# Designing a minibinder against an Rrf2 family regulator

The target is a bacterial winged helix-turn-helix transcriptional regulator of the Rrf2 family.

Target sequence: MIITRATEYAIRAVLFMATQPRGETVLKKDICREQEITPAFLTKILQPLIKQGIVGSHRGIGGGFYLAKDPADITLLDVIKAEEGPIYLNLCLAEETNCNREPTCPVNRVWREARTQLLAVLDRYSFADLCRMGAEAQNAIICGATEQKDSSSR

Starting binder sequence: PTVEDLAEEYEDELTHDELTEAFAEADVIINRYGESLFSDDDLNEMYEAARVFGYLKKNGPDPEADRVARDAIRRVLARVRVNEARAAAQ

The two are predicted to dock like this:
Amino acid sequence: MIITRATEYAIRAVLFMATQPRGETVLKKDICREQEITPAFLTKILQPLIKQGIVGSHRGIGGGFYLAKDPADITLLDVIKAEEGPIYLNLCLAEETNCNREPTCPVNRVWREARTQLLAVLDRYSFADLCRMGAEAQNAIICGATEQKDSSSR
Amino acid sequence: PTVEDLAEEYEDELTHDELTEAFAEADVIINRYGESLFSDDDLNEMYEAARVFGYLKKNGPDPEADRVARDAIRRVLARVRVNEARAAAQ
């Protein structure tokens, strides 16, 4: 499985919004500039997140996008599933495939185990966690010169 | 006008459900060739054209807007086919 370009940019966009004050509307132009995402492509990648209630939008002057959930309640898996749909890892796990060996196939069982572990890893990290991890990495590079407020100790 | 100009003009004209439907139509084309063959600019142009087509579906035909969007897709796909040929030669 290789996640799509849309999914990669969706993760970055959600992470950028998670670094902003909670509930703050972020202008489309600011997301595009910071994440190097083109305007129509950004709009496309956010539609599934809006449908799933992860992102909200405001139209018109002063409009943009905002996180509709607390970053602590959004996992990396939530964003990936919204963008990719069901995650199969291998085609024999997809319901629409015709693997007639599925009930007794030992390789199929190994793929199911691998998918379970992959999904568990992706579900372990919230965007609050990812923001904290990013802030810690930045401080290590700067040797602690850039302060991170207690709200970032989450 | 360019497809970008029209897409900007129509930016707020479609609901989220209408945008999702329009973008899904572009995704069919993109997935048929393979996303890796499209640059970010190519994808942007595909989704700009998709917004134009969604607007025309909602508000009725406009031959000039239709032509602009179709020409943009044709140019993108011409570049994609060149990329496909180059990848096969490597």

Nothing here is measured: every structure and every outcome is a computed prediction.

## Contacts along the binder's loops and helices 2 and 3

Q: What is the expected effect of the binder mutations Leu14Arg and Tyr47Leu on binding?

A: They are expected to diminish binding greatly. In the starting design, loop residue Leu14 hydrogen-bonds through its backbone to target Arg59, while Tyr47 in helix 3 lies against target Ala40, Phe41 and Lys44. The variant cannot be placed reliably on the target. Leucine may cover that patch less well than an aromatic ring, and the new arginine may repel Arg59, but the effects cannot be separated. The starting design remains the running best.

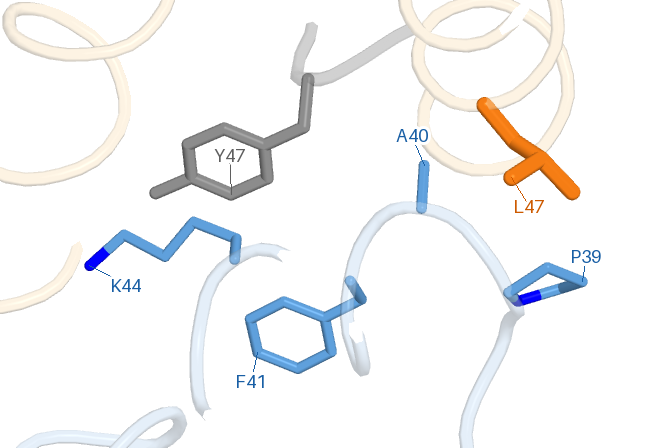
Tyr47Leu is overlaid on the earlier pose, with the old side chain gray, the new one orange, and target Pro39, Ala40, Phe41 and Lys44 blue. The close-ups each come from a single predicted structure, whose polar contacts are dashed; only those that persist from model to model count as bonds in the text.

Q: Do Thr15Ser and His16Asn undermine what the running best already does well?

A: No, they are predicted to build on it. Loop position 15 only grazes target Arg59 with either side chain. In helix 2, Asn16 keeps the histidine's contact with target Ile50 but gives up its hydrogen bonds to target Gln47 and Ser57. Elsewhere, binder Asn44 settles against target Ala40, and binder Arg51 loses a hydrogen bond to target Thr43. These contacts do not readily explain the gain. Both mutations are carried forward.

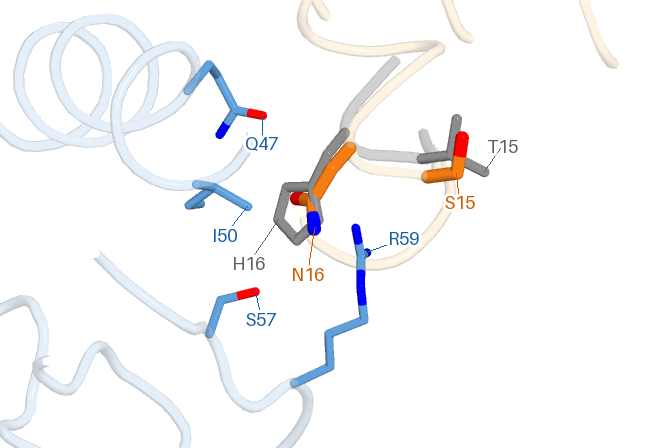
His16Asn and Thr15Ser are shown with target Gln47, Ile50, Ser57 and Arg59.

Q: Evaluate Glu11Ser with Asp40Glu: better binder, worse binder, or equivalent?

A: A far worse binder, by prediction. Loop residue Glu11 forms a salt bridge with target Lys28, which the short, neutral serine cannot replace. In helix 3, Glu40 retains the aspartate's hydrogen bond to target Tyr9 but loses the packing against that ring and the salt bridge to target Arg5. The backbone of binder Glu35 also lets go of Arg5. The lost charge pairs are a plausible cause, and neither mutation is kept.

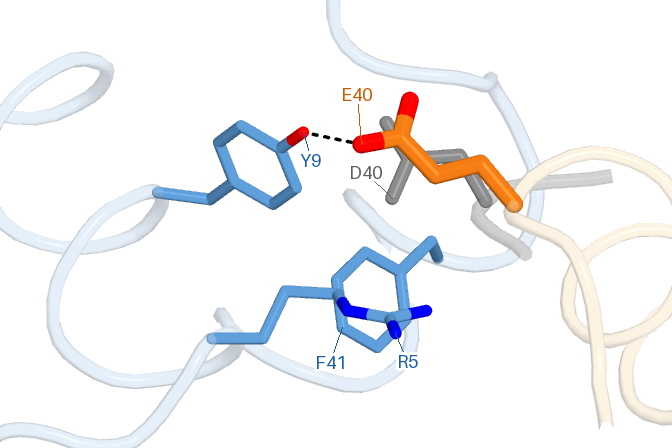
Asp40Glu is shown with target Arg5, Tyr9 and Phe41.

Q: Would you rate Asn16Asp with Glu35Lys as positive, negative, or null for affinity?

A: Strongly negative, the prediction says. Asp16 stays against target Ile50 and adds a hydrogen bond to target Ser57 and a salt bridge to target Arg59. However, loop position 35 loses its backbone hydrogen bond to target Arg5, while binder Asp40 and Leu43 stop packing against target Tyr9 and Arg5, respectively. A lysine near Arg5 may repel it enough to outweigh the new bonds. The variant is dropped.

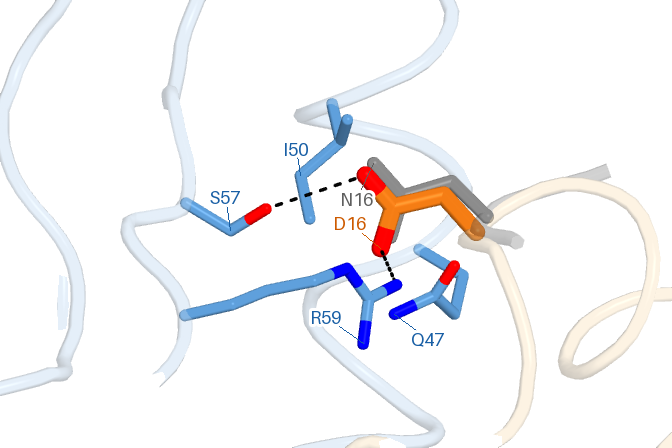
Asn16Asp is shown with target Gln47, Ile50, Ser57 and Arg59.

Q: What effect on binding is expected from Phe23Leu and Leu43Ile?

A: They are expected to weaken it sharply. Phe23 in helix 2 rests across target Thr43, Lys44 and Gln47, and binder Leu43 in helix 3 fits against target Arg5 and Phe41. No dependable bound arrangement emerges for the variant. Both replacements are hydrophobic, so shape may be the issue: leucine lacks the broad ring, and isoleucine branches closer to the backbone. The running best stands.

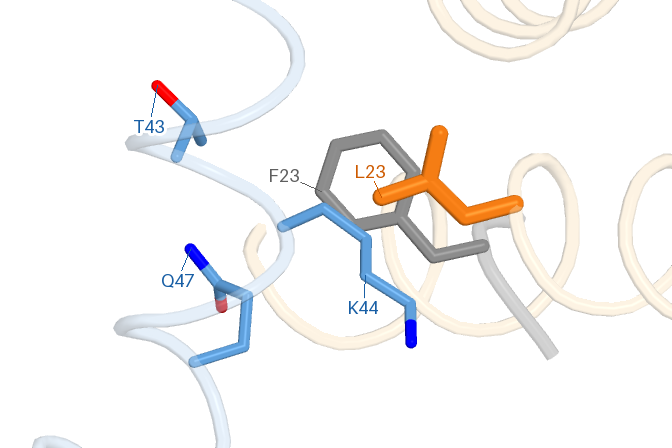
Phe23Leu is shown with target Thr43, Lys44 and Gln47.

Q: Do Ser15Trp and Asn44Thr undermine the running best's hold on the target?

A: Yes, they are predicted to undermine it severely. Asn44 in helix 3 hydrogen-bonds to target Thr38 and the backbone of target Ala40 and Phe41, whereas threonine merely leans on Thr38. Trp15 reaches target Thr43, Leu46, Gln47, Ile50 and Phe65, and the binder shifts. Binder Thr20 gains a hydrogen bond to target Gln47, and binder Glu35 meets target Thr4 and forms a salt bridge with target Arg5.

In exchange, binder Asp12 and Leu14 lose their hydrogen bonds to target Gly60 and Arg59, respectively, and binder Asp40 stops packing against target Tyr9. The new contacts apparently do not repay the lost ones, and neither mutation is kept.

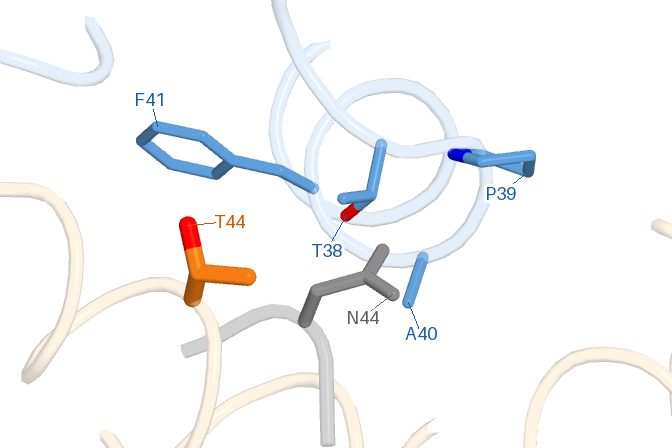
Asn44Thr is shown with target Thr38, Pro39, Ala40 and Phe41.

Q: Do Glu11Asp and Asn16Leu make a better, worse, or equivalent binder?

A: A much worse binder is predicted. In the running best, Glu11 pairs with target Lys28 and Asn16 touches target Ile50, but the variant's placement is too uncertain to show new contacts. Aspartate may be too short for the salt bridge, or leucine may suit the polar surroundings of Ile50 poorly. Both are discarded.

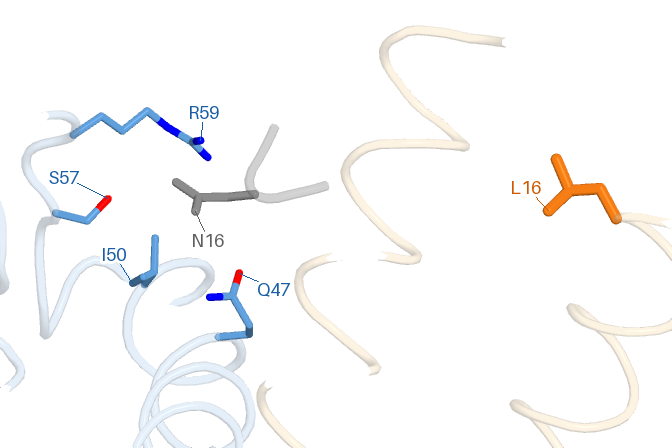
Asn16Leu is overlaid on the earlier pose beside target Gln47, Ile50, Ser57 and Arg59.

Q: Are Leu14Ser and Asp40Glu together positive, negative, or null for affinity?

A: Negative, by a wide predicted margin. Leu14 normally bonds through its backbone to target Arg59, and Asp40 engages target Arg5 and Tyr9. This variant has no trustworthy bound model and is set aside. Glu40 again accompanies a large loss, which suggests that length matters as well as charge, although neither variant tests it alone.

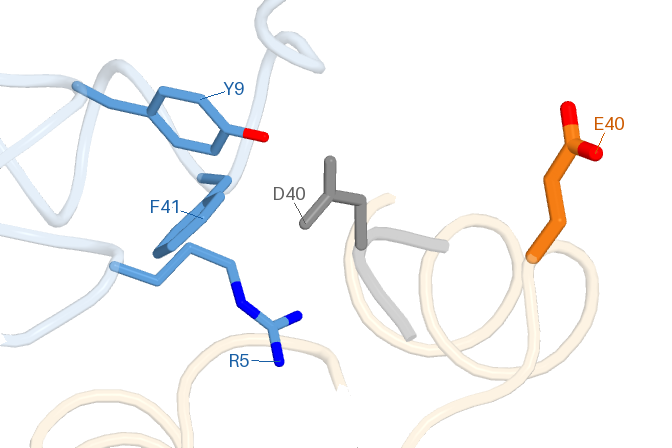
Asp40Glu is overlaid on the earlier pose beside target Arg5, Tyr9 and Phe41.

Q: How are Asn16His and Phe23Val expected to affect binding?

A: They are expected to diminish it greatly. The binder finds no convincing position, leaving the contacts with target Ile50 and with target Thr43, Lys44 and Gln47 in doubt. Histidine at 16 is compatible with the starting interface, so suspicion falls more on Val23, which is small and less favorable in a helix. The running best is unchanged.

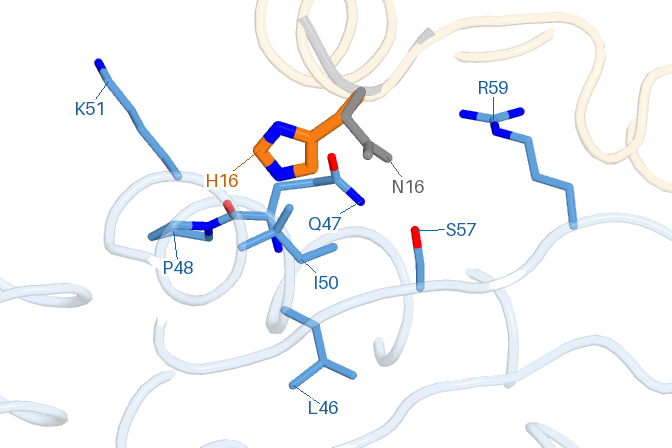
Asn16His is overlaid on the earlier pose near target residues including Gln47, Ile50, Ser57 and Arg59.

Q: Do Glu11Pro and Phe23Tyr undermine what the running best does well?

A: Yes, heavily, according to the prediction. The complex is too uncertain to interpret. Proline removes the charge that pairs with target Lys28 and constrains the loop. Tyrosine keeps the ring that covers target Thr43, Lys44 and Gln47, but adds a hydroxyl that needs room and a partner. Either could be responsible, and neither is kept.

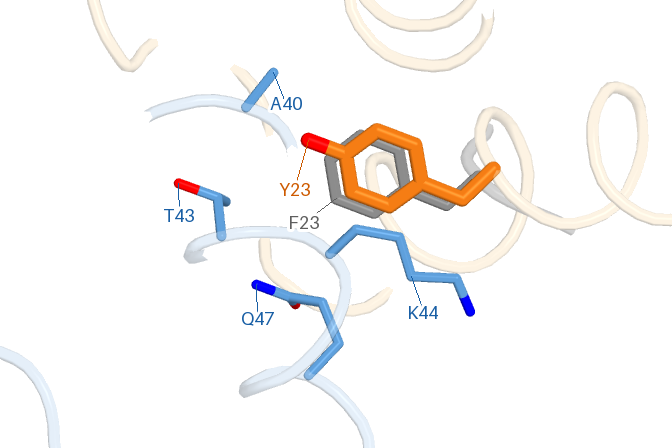
Phe23Tyr is shown with target Ala40, Thr43, Lys44 and Gln47.

Q: Evaluate Phe38Lys with Tyr47Leu: better, worse, or equivalent?

A: Far worse in predicted binding. Loop residue Phe38 normally offers a backbone hydrogen bond to target Arg5, and Tyr47 covers target Ala40, Phe41 and Lys44. The variant cannot be docked with confidence, as in the earlier case with Leu47. The missing ring at 47 is a shared suspect, though a positive charge near Arg5 could also hurt. The variant is dropped.

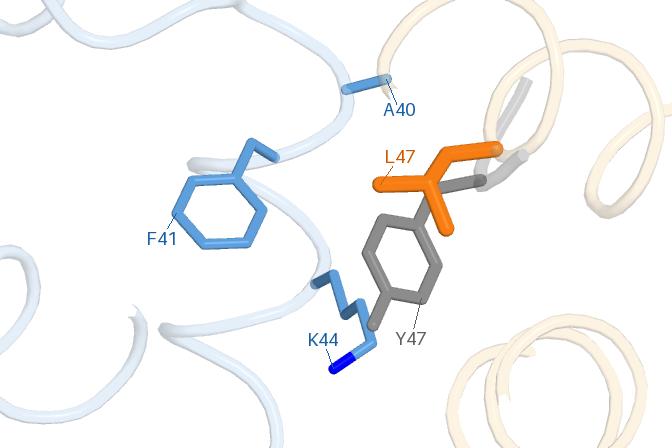
Tyr47Leu is shown with target Ala40, Phe41 and Lys44.

Q: How do Ser15Tyr and Phe38Asp rate for affinity: positive, negative, or null?

A: Strongly negative, as computed. Ser15 only brushes target Arg59, Phe38 bonds to target Arg5 through its backbone, and the variant gives no reliable contacts to compare. Variants with either charge at 38 fare badly, so the phenylalanine may help shape its loop. Bulk at 15 is another possible cause, since the Trp15 variant also suffers. Neither mutation is retained.

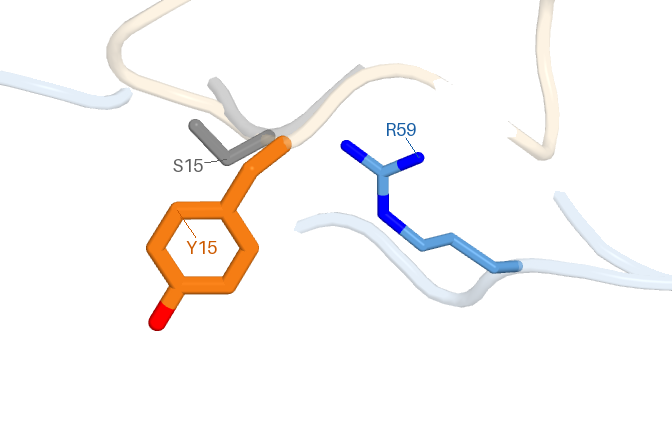
Ser15Tyr is overlaid on the earlier pose beside target Arg59.

Q: What is the expected effect of Leu43Phe and Tyr47Trp on binding?

A: Binding is expected to fall steeply. Both larger side chains keep their target partners: Arg5 and Phe41 for position 43, and Ala40, Phe41 and Lys44 for position 47. Yet binder Asp12, Leu14 and Glu35 lose hydrogen bonds to target Gly60, Arg59 and Arg5, respectively. Extra bulk on helix 3 may keep the loops from seating. The running best stays.

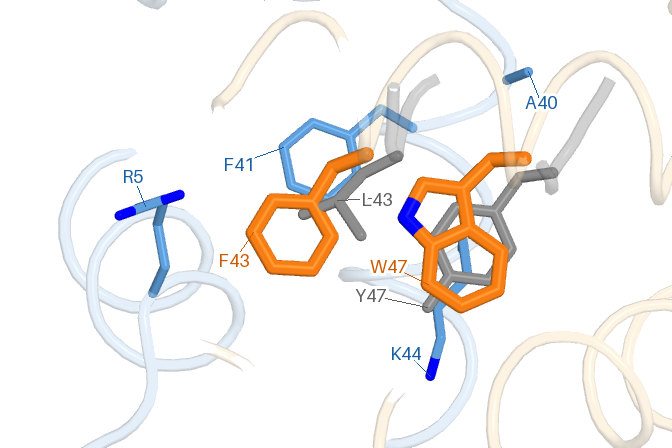
Tyr47Trp and Leu43Phe are shown with target Arg5, Ala40, Phe41 and Lys44.

## The interface rim and helix 4

Q: Do Ser39Thr and Glu48Met undermine the strengths of the running best?

A: No, they build on them, with better predicted binding. Before and after, loop position 39 only skims target Arg5, and position 48 in helix 3 hardly reaches target Ala40. The contacts leave the gain unexplained, though an uncharged methionine might suit the neighborhood of Ala40. Both mutations enter the running best.

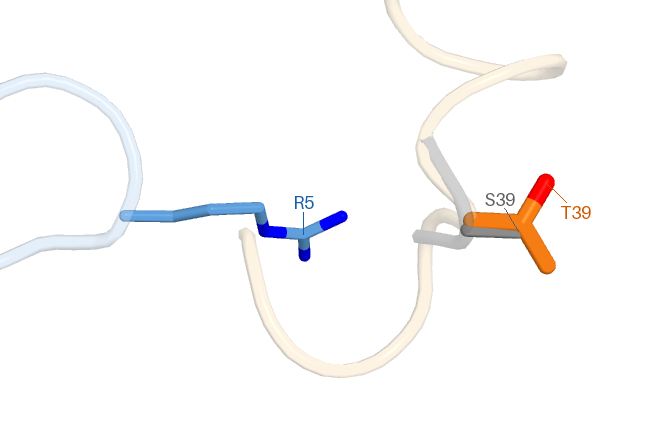
Ser39Thr is shown with target Arg5.

Q: Do Val68Ile and Ala87Leu give a better, worse, or equivalent binder?

A: A roughly equivalent one, by prediction. Both positions lie in helix 4 and make no lasting contact with the target in either form. Binder Asp12 loses its backbone hydrogen bond to target Arg59 at no evident cost. The mutations are not carried forward.

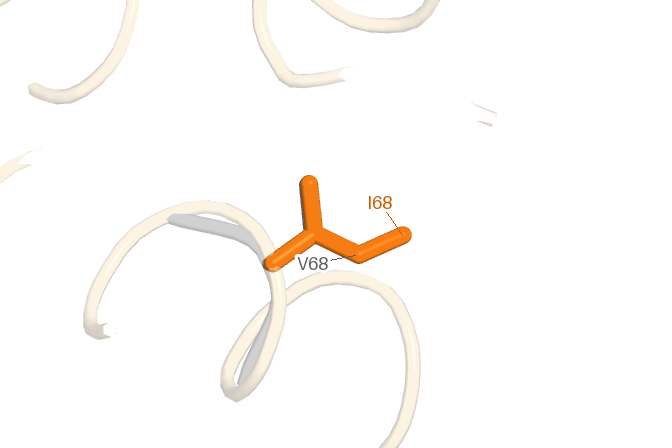
Val68Ile is shown with no target residue near enough to draw.

Q: Would you rate Ala72Thr with Ile73Glu as positive, negative, or null for affinity?

A: Null, most likely, as predicted binding is about the same. These helix 4 residues also stay clear of the target, which probably explains why even a new charge matters little. The running best is retained.

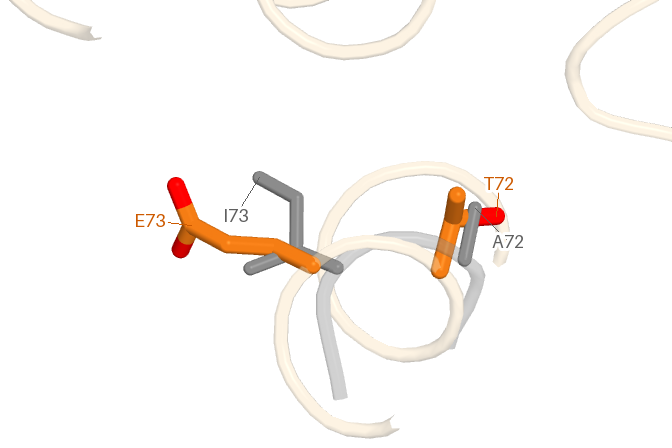
Ala72Thr and Ile73Glu are shown with no target residue in drawing range.

## Helix 3 and the patch around target Ala40

Q: What effect are Tyr47Trp and Met48Ile expected to have on binding?

A: They are expected to diminish it greatly. Trp47 keeps target Phe41 and Lys44 but loses target Ala40, which Ile48 now presses against. Binder Asn16 gains a hydrogen bond to target Arg59 as binder Asp12 loses its own, and binder Asp40 picks up contact with Phe41. Both Trp47 variants fare poorly, suggesting that the ring is too large, though each carries another mutation. Neither change is kept.

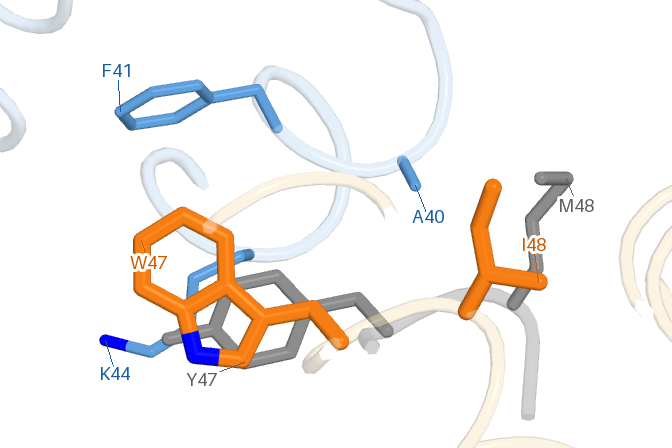
Tyr47Trp and Met48Ile are shown with target Ala40, Phe41 and Lys44.

## The whole interface

The best design overall carries Thr15Ser, His16Asn, Ser39Thr and Glu48Met. It is predicted to bind far better than the start, and its interface is modelled with confidence.

Final binder sequence: PTVEDLAEEYEDELSNDELTEAFAEADVIINRYGESLFTDDDLNEMYMAARVFGYLKKNGPDPEADRVARDAIRRVLARVRVNEARAAAQ

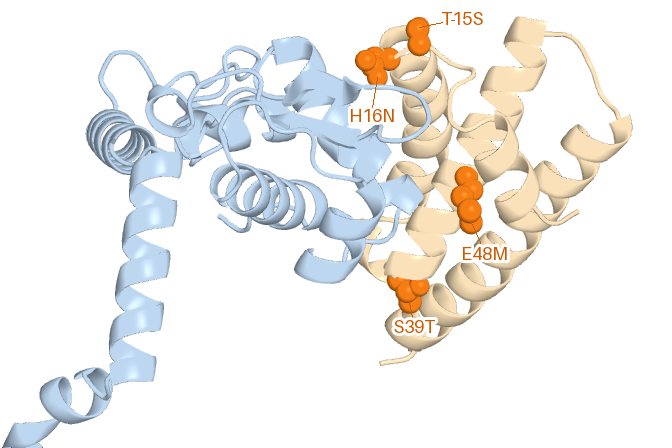
The final complex is shown with the target pale blue, the binder pale orange, and side chains that differ from the start as orange spheres.

Because the mutations come in pairs, preferences at single positions are inferences. At the center, the predictions favor closely fitted hydrophobic and aromatic side chains: binder Phe23 against target Thr43, Lys44 and Gln47, binder Leu43 against target Arg5 and Phe41, and binder Tyr47 against target Ala40, Phe41 and Lys44. Binder Leu19 adds packing against target Gln47, and the amide of binder Asn44 bonds to target Thr38 and the nearby backbone.

Around this center, they favor acidic side chains facing the target's positive ones, with binder Glu11, Asp27 and Asp40 meeting target Lys28, Lys44 and Arg5, respectively. Loop backbones hold the target's arginines, binder Asp12 and Leu14 at Arg59 and binder Glu35 and Phe38 at Arg5. A compact, polar Asn16 sits against target Ile50 and, in the final model, bonds to target Ser57.

The predictions disfavor resizing the central side chains, changing the length of the acids at binder positions 11 and 40, adding bulk at 15, and placing positive charges near the target's arginines. They favor keeping the center intact and making modest changes at its rim.